# Side-chain requirements of a minibinder against 5-hydroxyisourate hydrolase

The surface of 5-hydroxyisourate hydrolase covered by this 84-residue minibinder consists of several β-strands, their adjoining loops and the end of the chain. The binder lays its third strand alongside the target's last strand and rests its second helix on the neighbouring side chains.

Target sequence: MPPITCHVLDTASGAPAASVPVTLSLLSPSVAALSSSPEPTQVATASTNADGRITAWSSDFKIENGQVYKLRFETWEYFKGNTFFPYVEVTFVVNMEKDGRDHYHVPVLLAPWSYSTYRGS

Starting binder sequence: GPPPKRMKIIYQAAPAGGPVRETLVDEVDFADKEDAIRYVEENAEEIDEKLANNGTFTVEGFSDDEADEIMAELARMIAEVKRQ

Predicted complex (target, then binder):
Amino acid sequence: MPPITCHVLDTASGAPAASVPVTLSLLSPSVAALSSSPEPTQVATASTNADGRITAWSSDFKIENGQVYKLRFETWEYFKGNTFFPYVEVTFVVNMEKDGRDHYHVPVLLAPWSYSTYRGS
Amino acid sequence: GPPPKRMKIIYQAAPAGGPVRETLVDEVDFADKEDAIRYVEENAEEIDEKLANNGTFTVEGFSDDEADEIMAELARMIAEVKRQ
Repeated sequence: MPPITCHVLDTASGAPAASVPVTLSLLSPSVAALSSSPEPTQVATASTNADGRITAWSSDFKIENGQVYKLRFETWEYFKGNTFFPYVEVTFVVNMEKDGRDHYHVPVLLAPWSYSTYRGS
Repeated sequence: GPPPKRMKIIYQAAPAGGPVRETLVDEVDFADKEDAIRYVEENAEEIDEKLANNGTFTVEGFSDDEADEIMAELARMIAEVKRQ
């Protein structure tokens, strides 16, 4: 299982959001370094499967404590332009010591004009 | 003890390039996953309205798989309500 996984649900259809293209990027080695970090580094790409999940990426990667990542969901393509959002981005930190975990699951609820993320603990 | 099983709805705003501020809008405790599923089945319209006006939420005390299942039911019920 990759260290970062996604689950995308579509509240307009009531079903998983399948075939959503997603890009994972590393923004910074830490939150403190964000303001001085260079351009984000693309780490991997994937598309959500029939269950709205990403369980495998275009490349293997490892996470390190404190790193800041960004996920970009291509919502315009998914909703065929019937949306407020050209894309949706979720930025998060993998604070493995504080969180007590070494795997991060990033779920998103999508609607054409709103989105939410939720997190299990 | 284990963390409480709960859903929180949180308004998140980042004024003009500043830090995100969070305001707790709602908080509901559950005995177990089935209790949370029943809650979302019964309250989907209210939850949808709160999310549309206030932003994001957390589902605490559940594993990621459990949270996904609860939210899959919420998404299904929201879509059903909107089809009325």

All structures and changes in binding described here are computational predictions, not experimental observations. Each mutant is built from and compared with the current lead, the best design up to that point, beginning with the starting binder. Substitutions always refer to the binder.

## 1. D68E

The predicted verdict on D68E is much weaker binding. In the second helix, binder D68 forms a salt bridge with target R53 and hydrogen bonds with target H7, H105 and Y118, whereas the mutant cannot be placed reliably on the target. Glutamate keeps the charge but adds a methylene group, which suggests that this polar cluster needs the carboxylate at a particular distance.

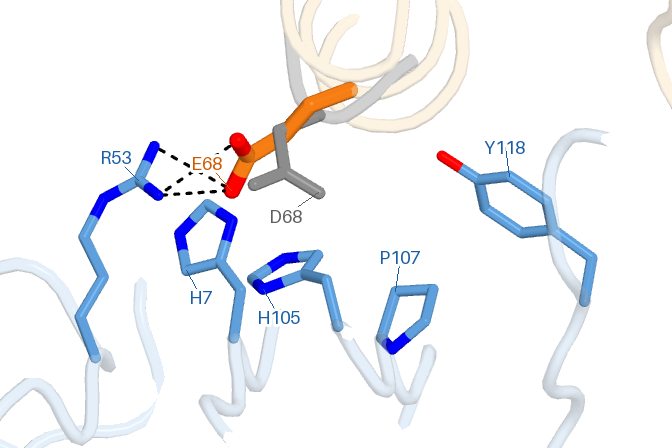
D68E, with the old side chain in gray, the new one in orange, and target H7, R53, H105 and Y118 in blue. Throughout, dashed lines are the polar contacts of just the one model drawn; the description keeps to bonds found in a majority of the models.

## 2. V59F

Here V59F raises predicted binding. Valine, in the third strand, offers only a backbone hydrogen bond to target R119. Phenylalanine keeps it, lies against target Y118 and R119, and adds hydrogen bonds to target S121, while binder F57 and F62 also gain hydrogen bonds. The ring probably covers more surface and steadies the strand pairing. This mutant becomes the current lead.

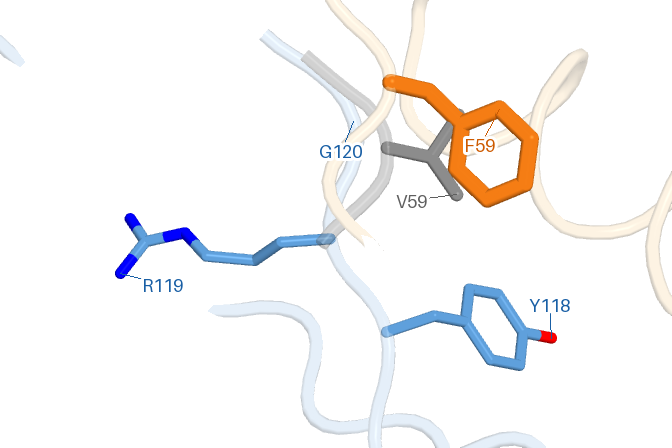
V59F beside target Y118, R119 and G120.

## 3. L51Y/F57N/T58I/A79T

According to the structural model, L51Y/F57N/T58I/A79T greatly decreases binding, and no dependable complex emerges. In the current lead, binder F57 pairs with the backbone of target T117 and R119, and binder A79 sits against target S13; the other two positions are peripheral. Asparagine could weaken the strand and threonine could crowd the target loop, but their effects cannot be separated.

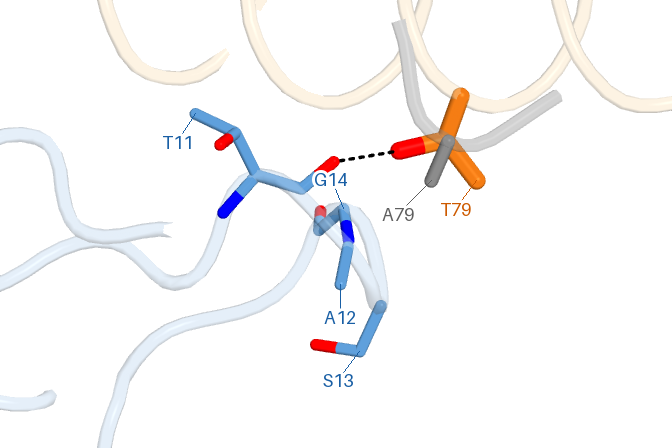
A79T beside target T11, A12, S13 and G14.

## 4. L51V/G55Q/D68N/I78V

For L51V/G55Q/D68N/I78V, the takeaway is that computed binding deteriorates sharply, leaving the binder's position uncertain. D68N removes the charge that pairs with target R53, a plausible cause. However, G55Q also alters a loop residue bonded to the backbone of target T117, and I78V shortens a side chain resting on target T11.

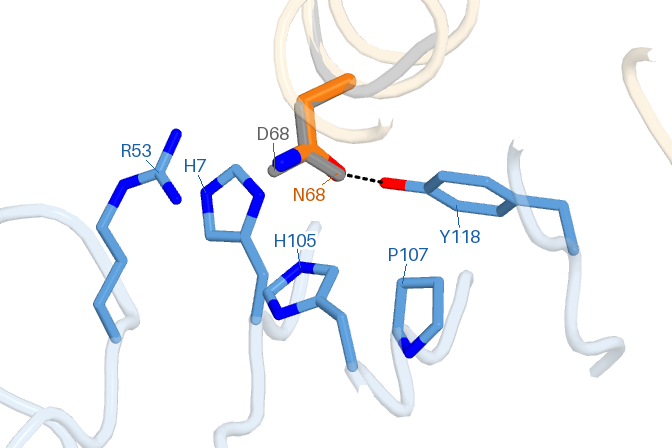
D68N among target H7, R53, H105 and Y118.

## 5. A75R

In the calculations, A75R appears to compromise binding severely. Binder A75 lies on the helix face that meets target T11, and with arginine there is no convincing bound arrangement. A long, charged side chain probably cannot fit where the helix approaches so closely.

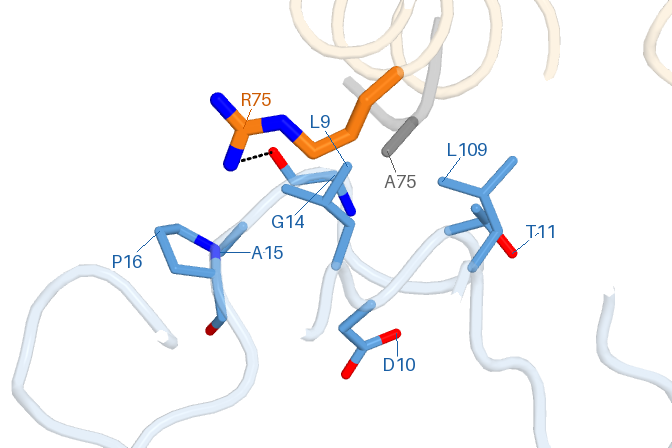
A75R near target L9, D10, T11, G14 and L109.

## 6. A79I

The modelled verdict on A79I is far worse binding. Alanine touches target S13 and makes a backbone hydrogen bond with target T11, while the isoleucine mutant has no well-defined placement. Its bulky, β-branched side chain may push the helix away from this target loop.

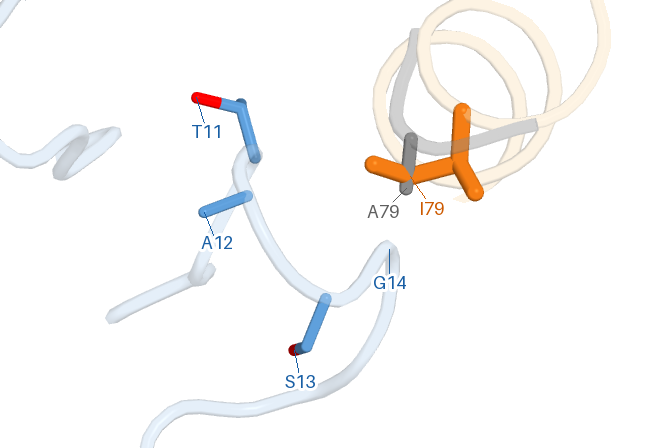
A79I beside the target segment from T11 to G14.

## 7. N54L/F59L/F62L/A79L

Here N54L/F59L/F62L/A79L lowers predicted binding steeply, and the complex becomes uncertain. The binder gives up the F59 ring that lies on target Y118 and R119 and gains bulk opposite target S13. Either could be costly, although the substitutions at binder N54, near target Y115, and binder F62, bonded to target S121, may also contribute.

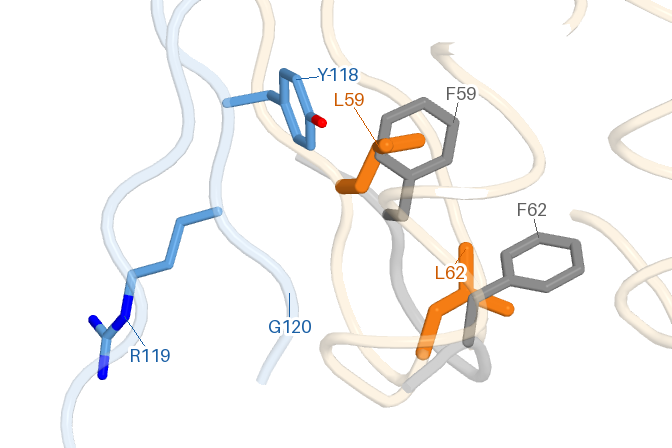
F59L and F62L with target Y118, R119 and G120.

## 8. N53S

According to the structural model, N53S leaves binding essentially unaffected. This loop asparagine only grazes target F85, W113, S114 and Y115, and serine makes no persistent contact, so little seems to be at stake. The substitution is not carried forward.

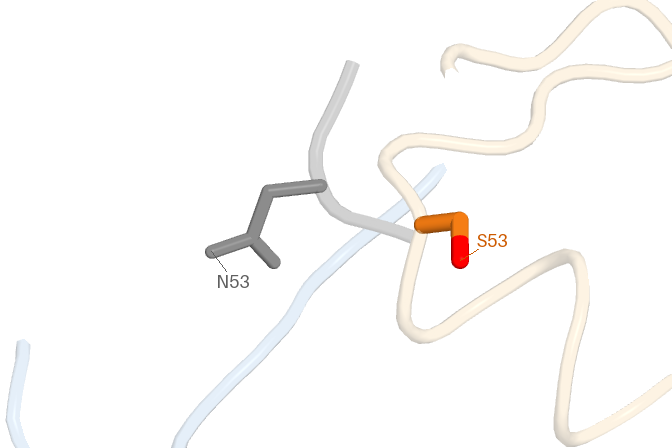
N53S, with the old binder laid onto the new pose and no target residue close enough to be drawn.

## 9. T58D

The takeaway for T58D is that predicted binding improves. Both threonine and aspartate merely brush target R119, so direct contacts do not explain the gain. Longer-range attraction between the new carboxylate and the arginine is one possibility. T58D joins V59F in the current lead.

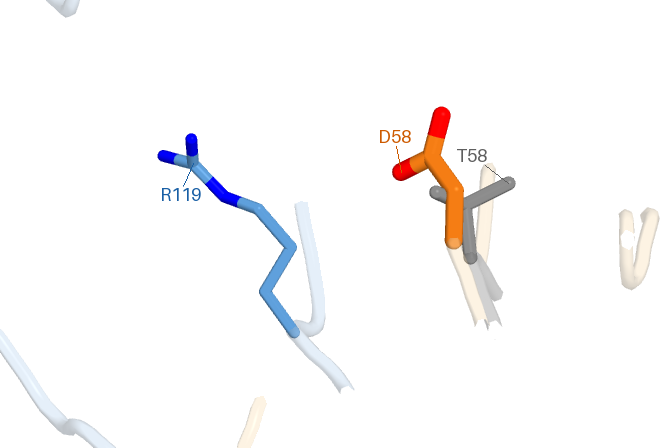
T58D beside target R119.

## 10. F57I/E60H/A67L/A75L

In the calculations, F57I/E60H/A67L/A75L appears to impair binding greatly, with no trustworthy complex. Binder A67 and A75 rest on target Y118 and T11, respectively, and leucines there could prevent the helix from seating. The strand changes at the same time, losing a ring against target S116 and Y118 and an acid near target S121, so the cause remains unresolved.

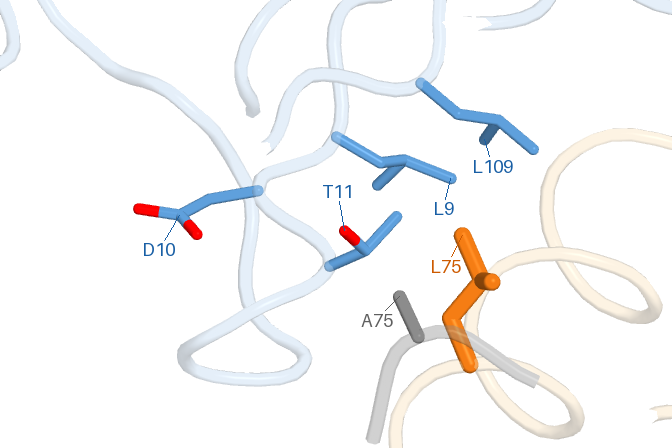
A75L near target L9, D10, T11 and L109.

## 11. L51K/N54H/F62V/R83K

The computed verdict on L51K/N54H/F62V/R83K is roughly steady binding. Binder position 54 loses the contacts it makes in the current lead with target S114 and Y115, and some hydrogen bonds to target S116 and S121 disappear. Binder V62 nevertheless keeps the backbone pairing with S121, and positions 51 and 83 are marginal to begin with. These edges of the interface seem tolerant, and the current lead stands.

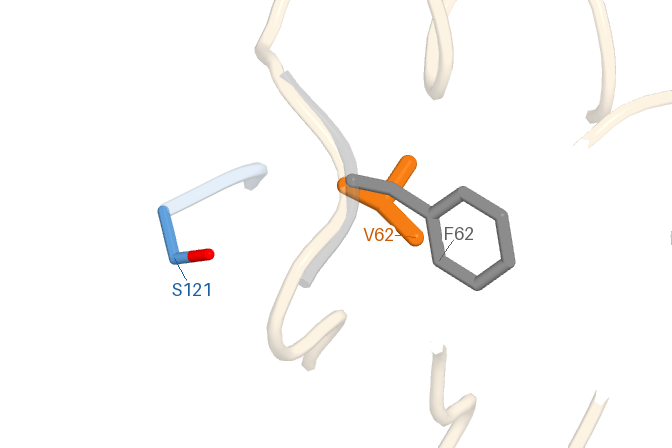
F62V beside target S121.

## 12. F57Q/F62H/D64M/D68Y

Here F57Q/F62H/D64M/D68Y lowers expected binding drastically, and the binder finds no reliable position. Both salt-bridging aspartates are removed: D64, paired with target R101, and D68, paired with target R53. Their loss is a likely explanation, though it is confounded with substitutions at two positions that pair with the target backbone.

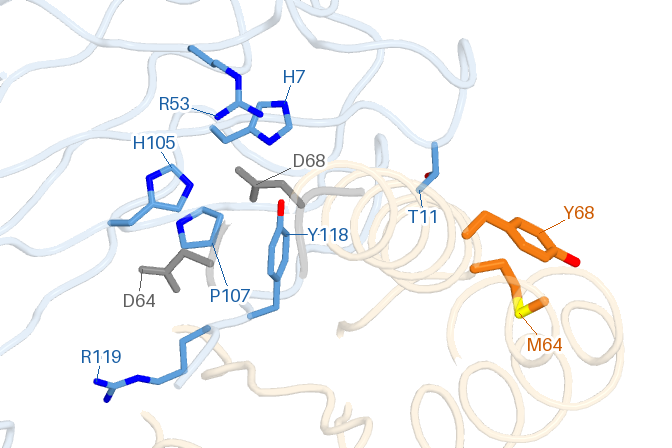
D68Y and D64M, with the mutant laid onto the earlier design's pose, near target H7, R53, H105 and Y118.

## 13. A72S

According to the structural model, A72S leaves binding about the same. Serine rests against target L9 just as alanine does, suggesting room for a small hydroxyl group at this point on the helix. The current lead is retained.

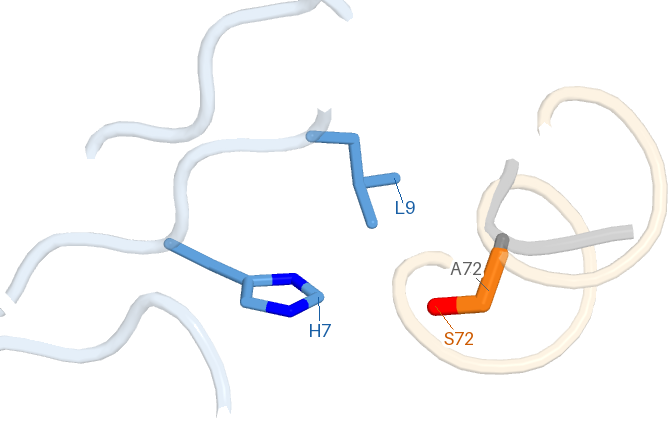
A72S beside target H7 and L9.

## 14. F59G

For F59G, the conclusion is that modelled binding deteriorates greatly. Glycine still pairs with the backbone of target R119 and S121, but the packing against target Y118 and R119 vanishes, and binder G55 and F62 lose hydrogen bonds. Backbone pairing apparently cannot make up for the missing side chain, and glycine's flexibility may also loosen the strand.

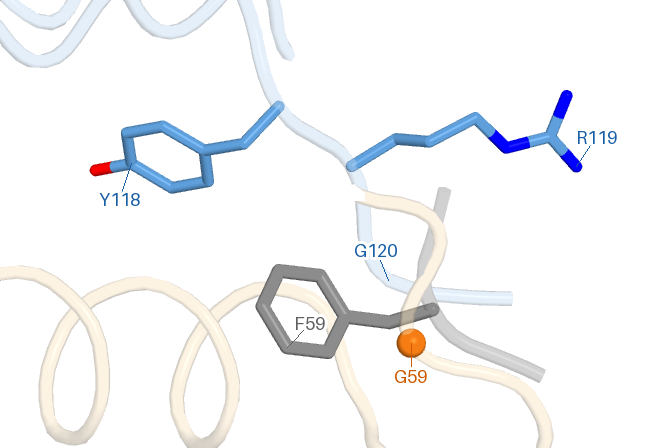
F59G beside target Y118, R119 and G120.

## 15. M71E

In the calculations, M71E appears to undermine binding severely. Methionine reaches from the helix to the ring of target Y118, whereas glutamate yields no credible bound structure. Replacing a hydrophobic contact with a charge that must shed its water is probably expensive.

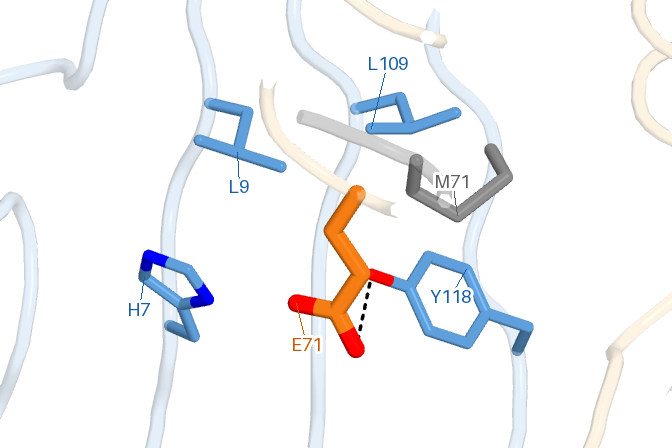
M71E among target H7, L9, L109 and Y118.

## 16. A52K/T56E/F59V/A75L

The predicted verdict on A52K/T56E/F59V/A75L is much poorer binding, without a well-defined complex. F59V reverses a favorable substitution over target Y118 and R119, and A75L again enlarges the residue facing target T11. These are likelier causes than the changes at binder A52 and T56, which only skim the target, but none is isolated here.

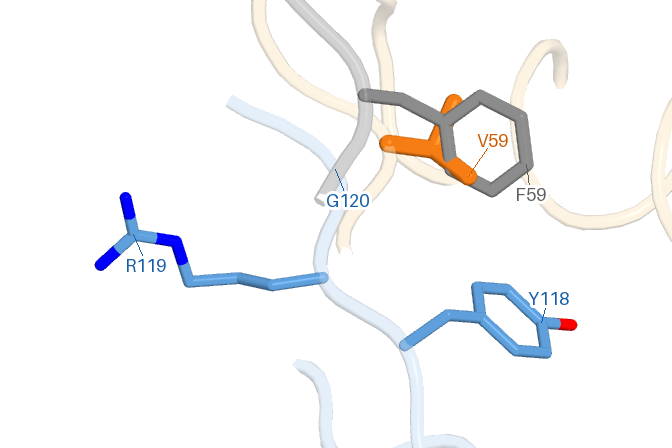
F59V beside target Y118, R119 and G120.

## 17. F30I/F57V/A72S/M77A

Here F30I/F57V/A72S/M77A raises predicted binding. Binder V57 gives up the ring's packing against target S116 and Y118 but keeps the backbone bonds to target T117 and R119. Binder T56 gains hydrogen bonds to target T117 and binder L51 settles against target S116, although binder F59 loses its backbone pairing with target S121.

Valine suits β-strands and may let this segment lie closer. Even so, the credit cannot be assigned: A72S, still touching target L9, is neutral alone, and positions 30 and 77, which have no lasting target contact, could act through the fold. All four substitutions enter the current lead.

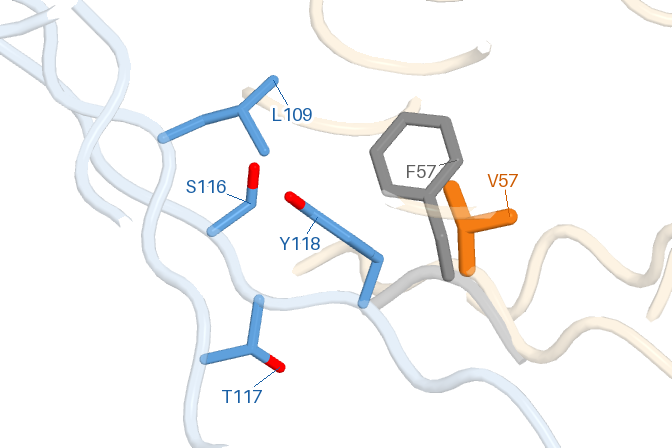
F57V near target L109, S116, T117 and Y118.

## 18. V57I

According to the structural model, V57I leaves binding practically unchanged. Isoleucine, also β-branched, preserves the backbone bonds to target T117 and R119, and binder S72 loses contact with target L9 at no evident cost. Valine is kept.

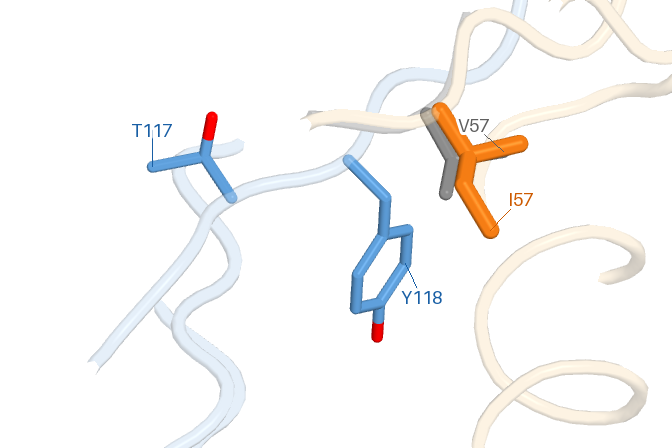
V57I beside target T117 and Y118.

## The resulting design and its interface

The best design overall is mutant 17, which carries F30I/F57V/T58D/V59F/A72S/M77A relative to the start. It is predicted to bind far better than the starting binder, and its interface is modelled with confidence.

Final binder sequence: GPPPKRMKIIYQAAPAGGPVRETLVDEVDIADKEDAIRYVEENAEEIDEKLANNGTVDFEGFSDDEADEIMSELARAIAEVKRQ

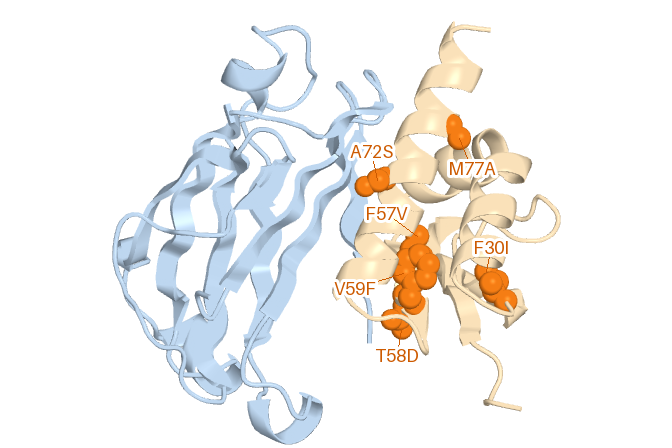
The whole final complex, with the target in pale blue, the binder in pale orange and the side chains that differ from the start as orange spheres.

The predictions favor a binder whose strand and following loop pair with target T117, R119 and S121. Binder position 59 does best with phenylalanine over target Y118 and R119, position 57 accepts valine or isoleucine, and position 58 prefers aspartate to threonine. Binder positions 51, 53, 54, 62 and 83 tolerate at least some change.

On the helix, the predictions favor aspartate at 68 for the cluster of target H7, R53, H105 and Y118, and hydrophobic methionine at 71 against Y118. Binder D64 supplies a salt bridge to target R101, although it is never tested alone. Small residues suit the rest of this face: alanine or serine at 72, alanine at 75 and 79, and probably alanine at 67. The changes to avoid are lengthening the acid at 68, placing a negative charge at 71, removing the ring at 59, and adding bulk where the helix meets target T11 and S13.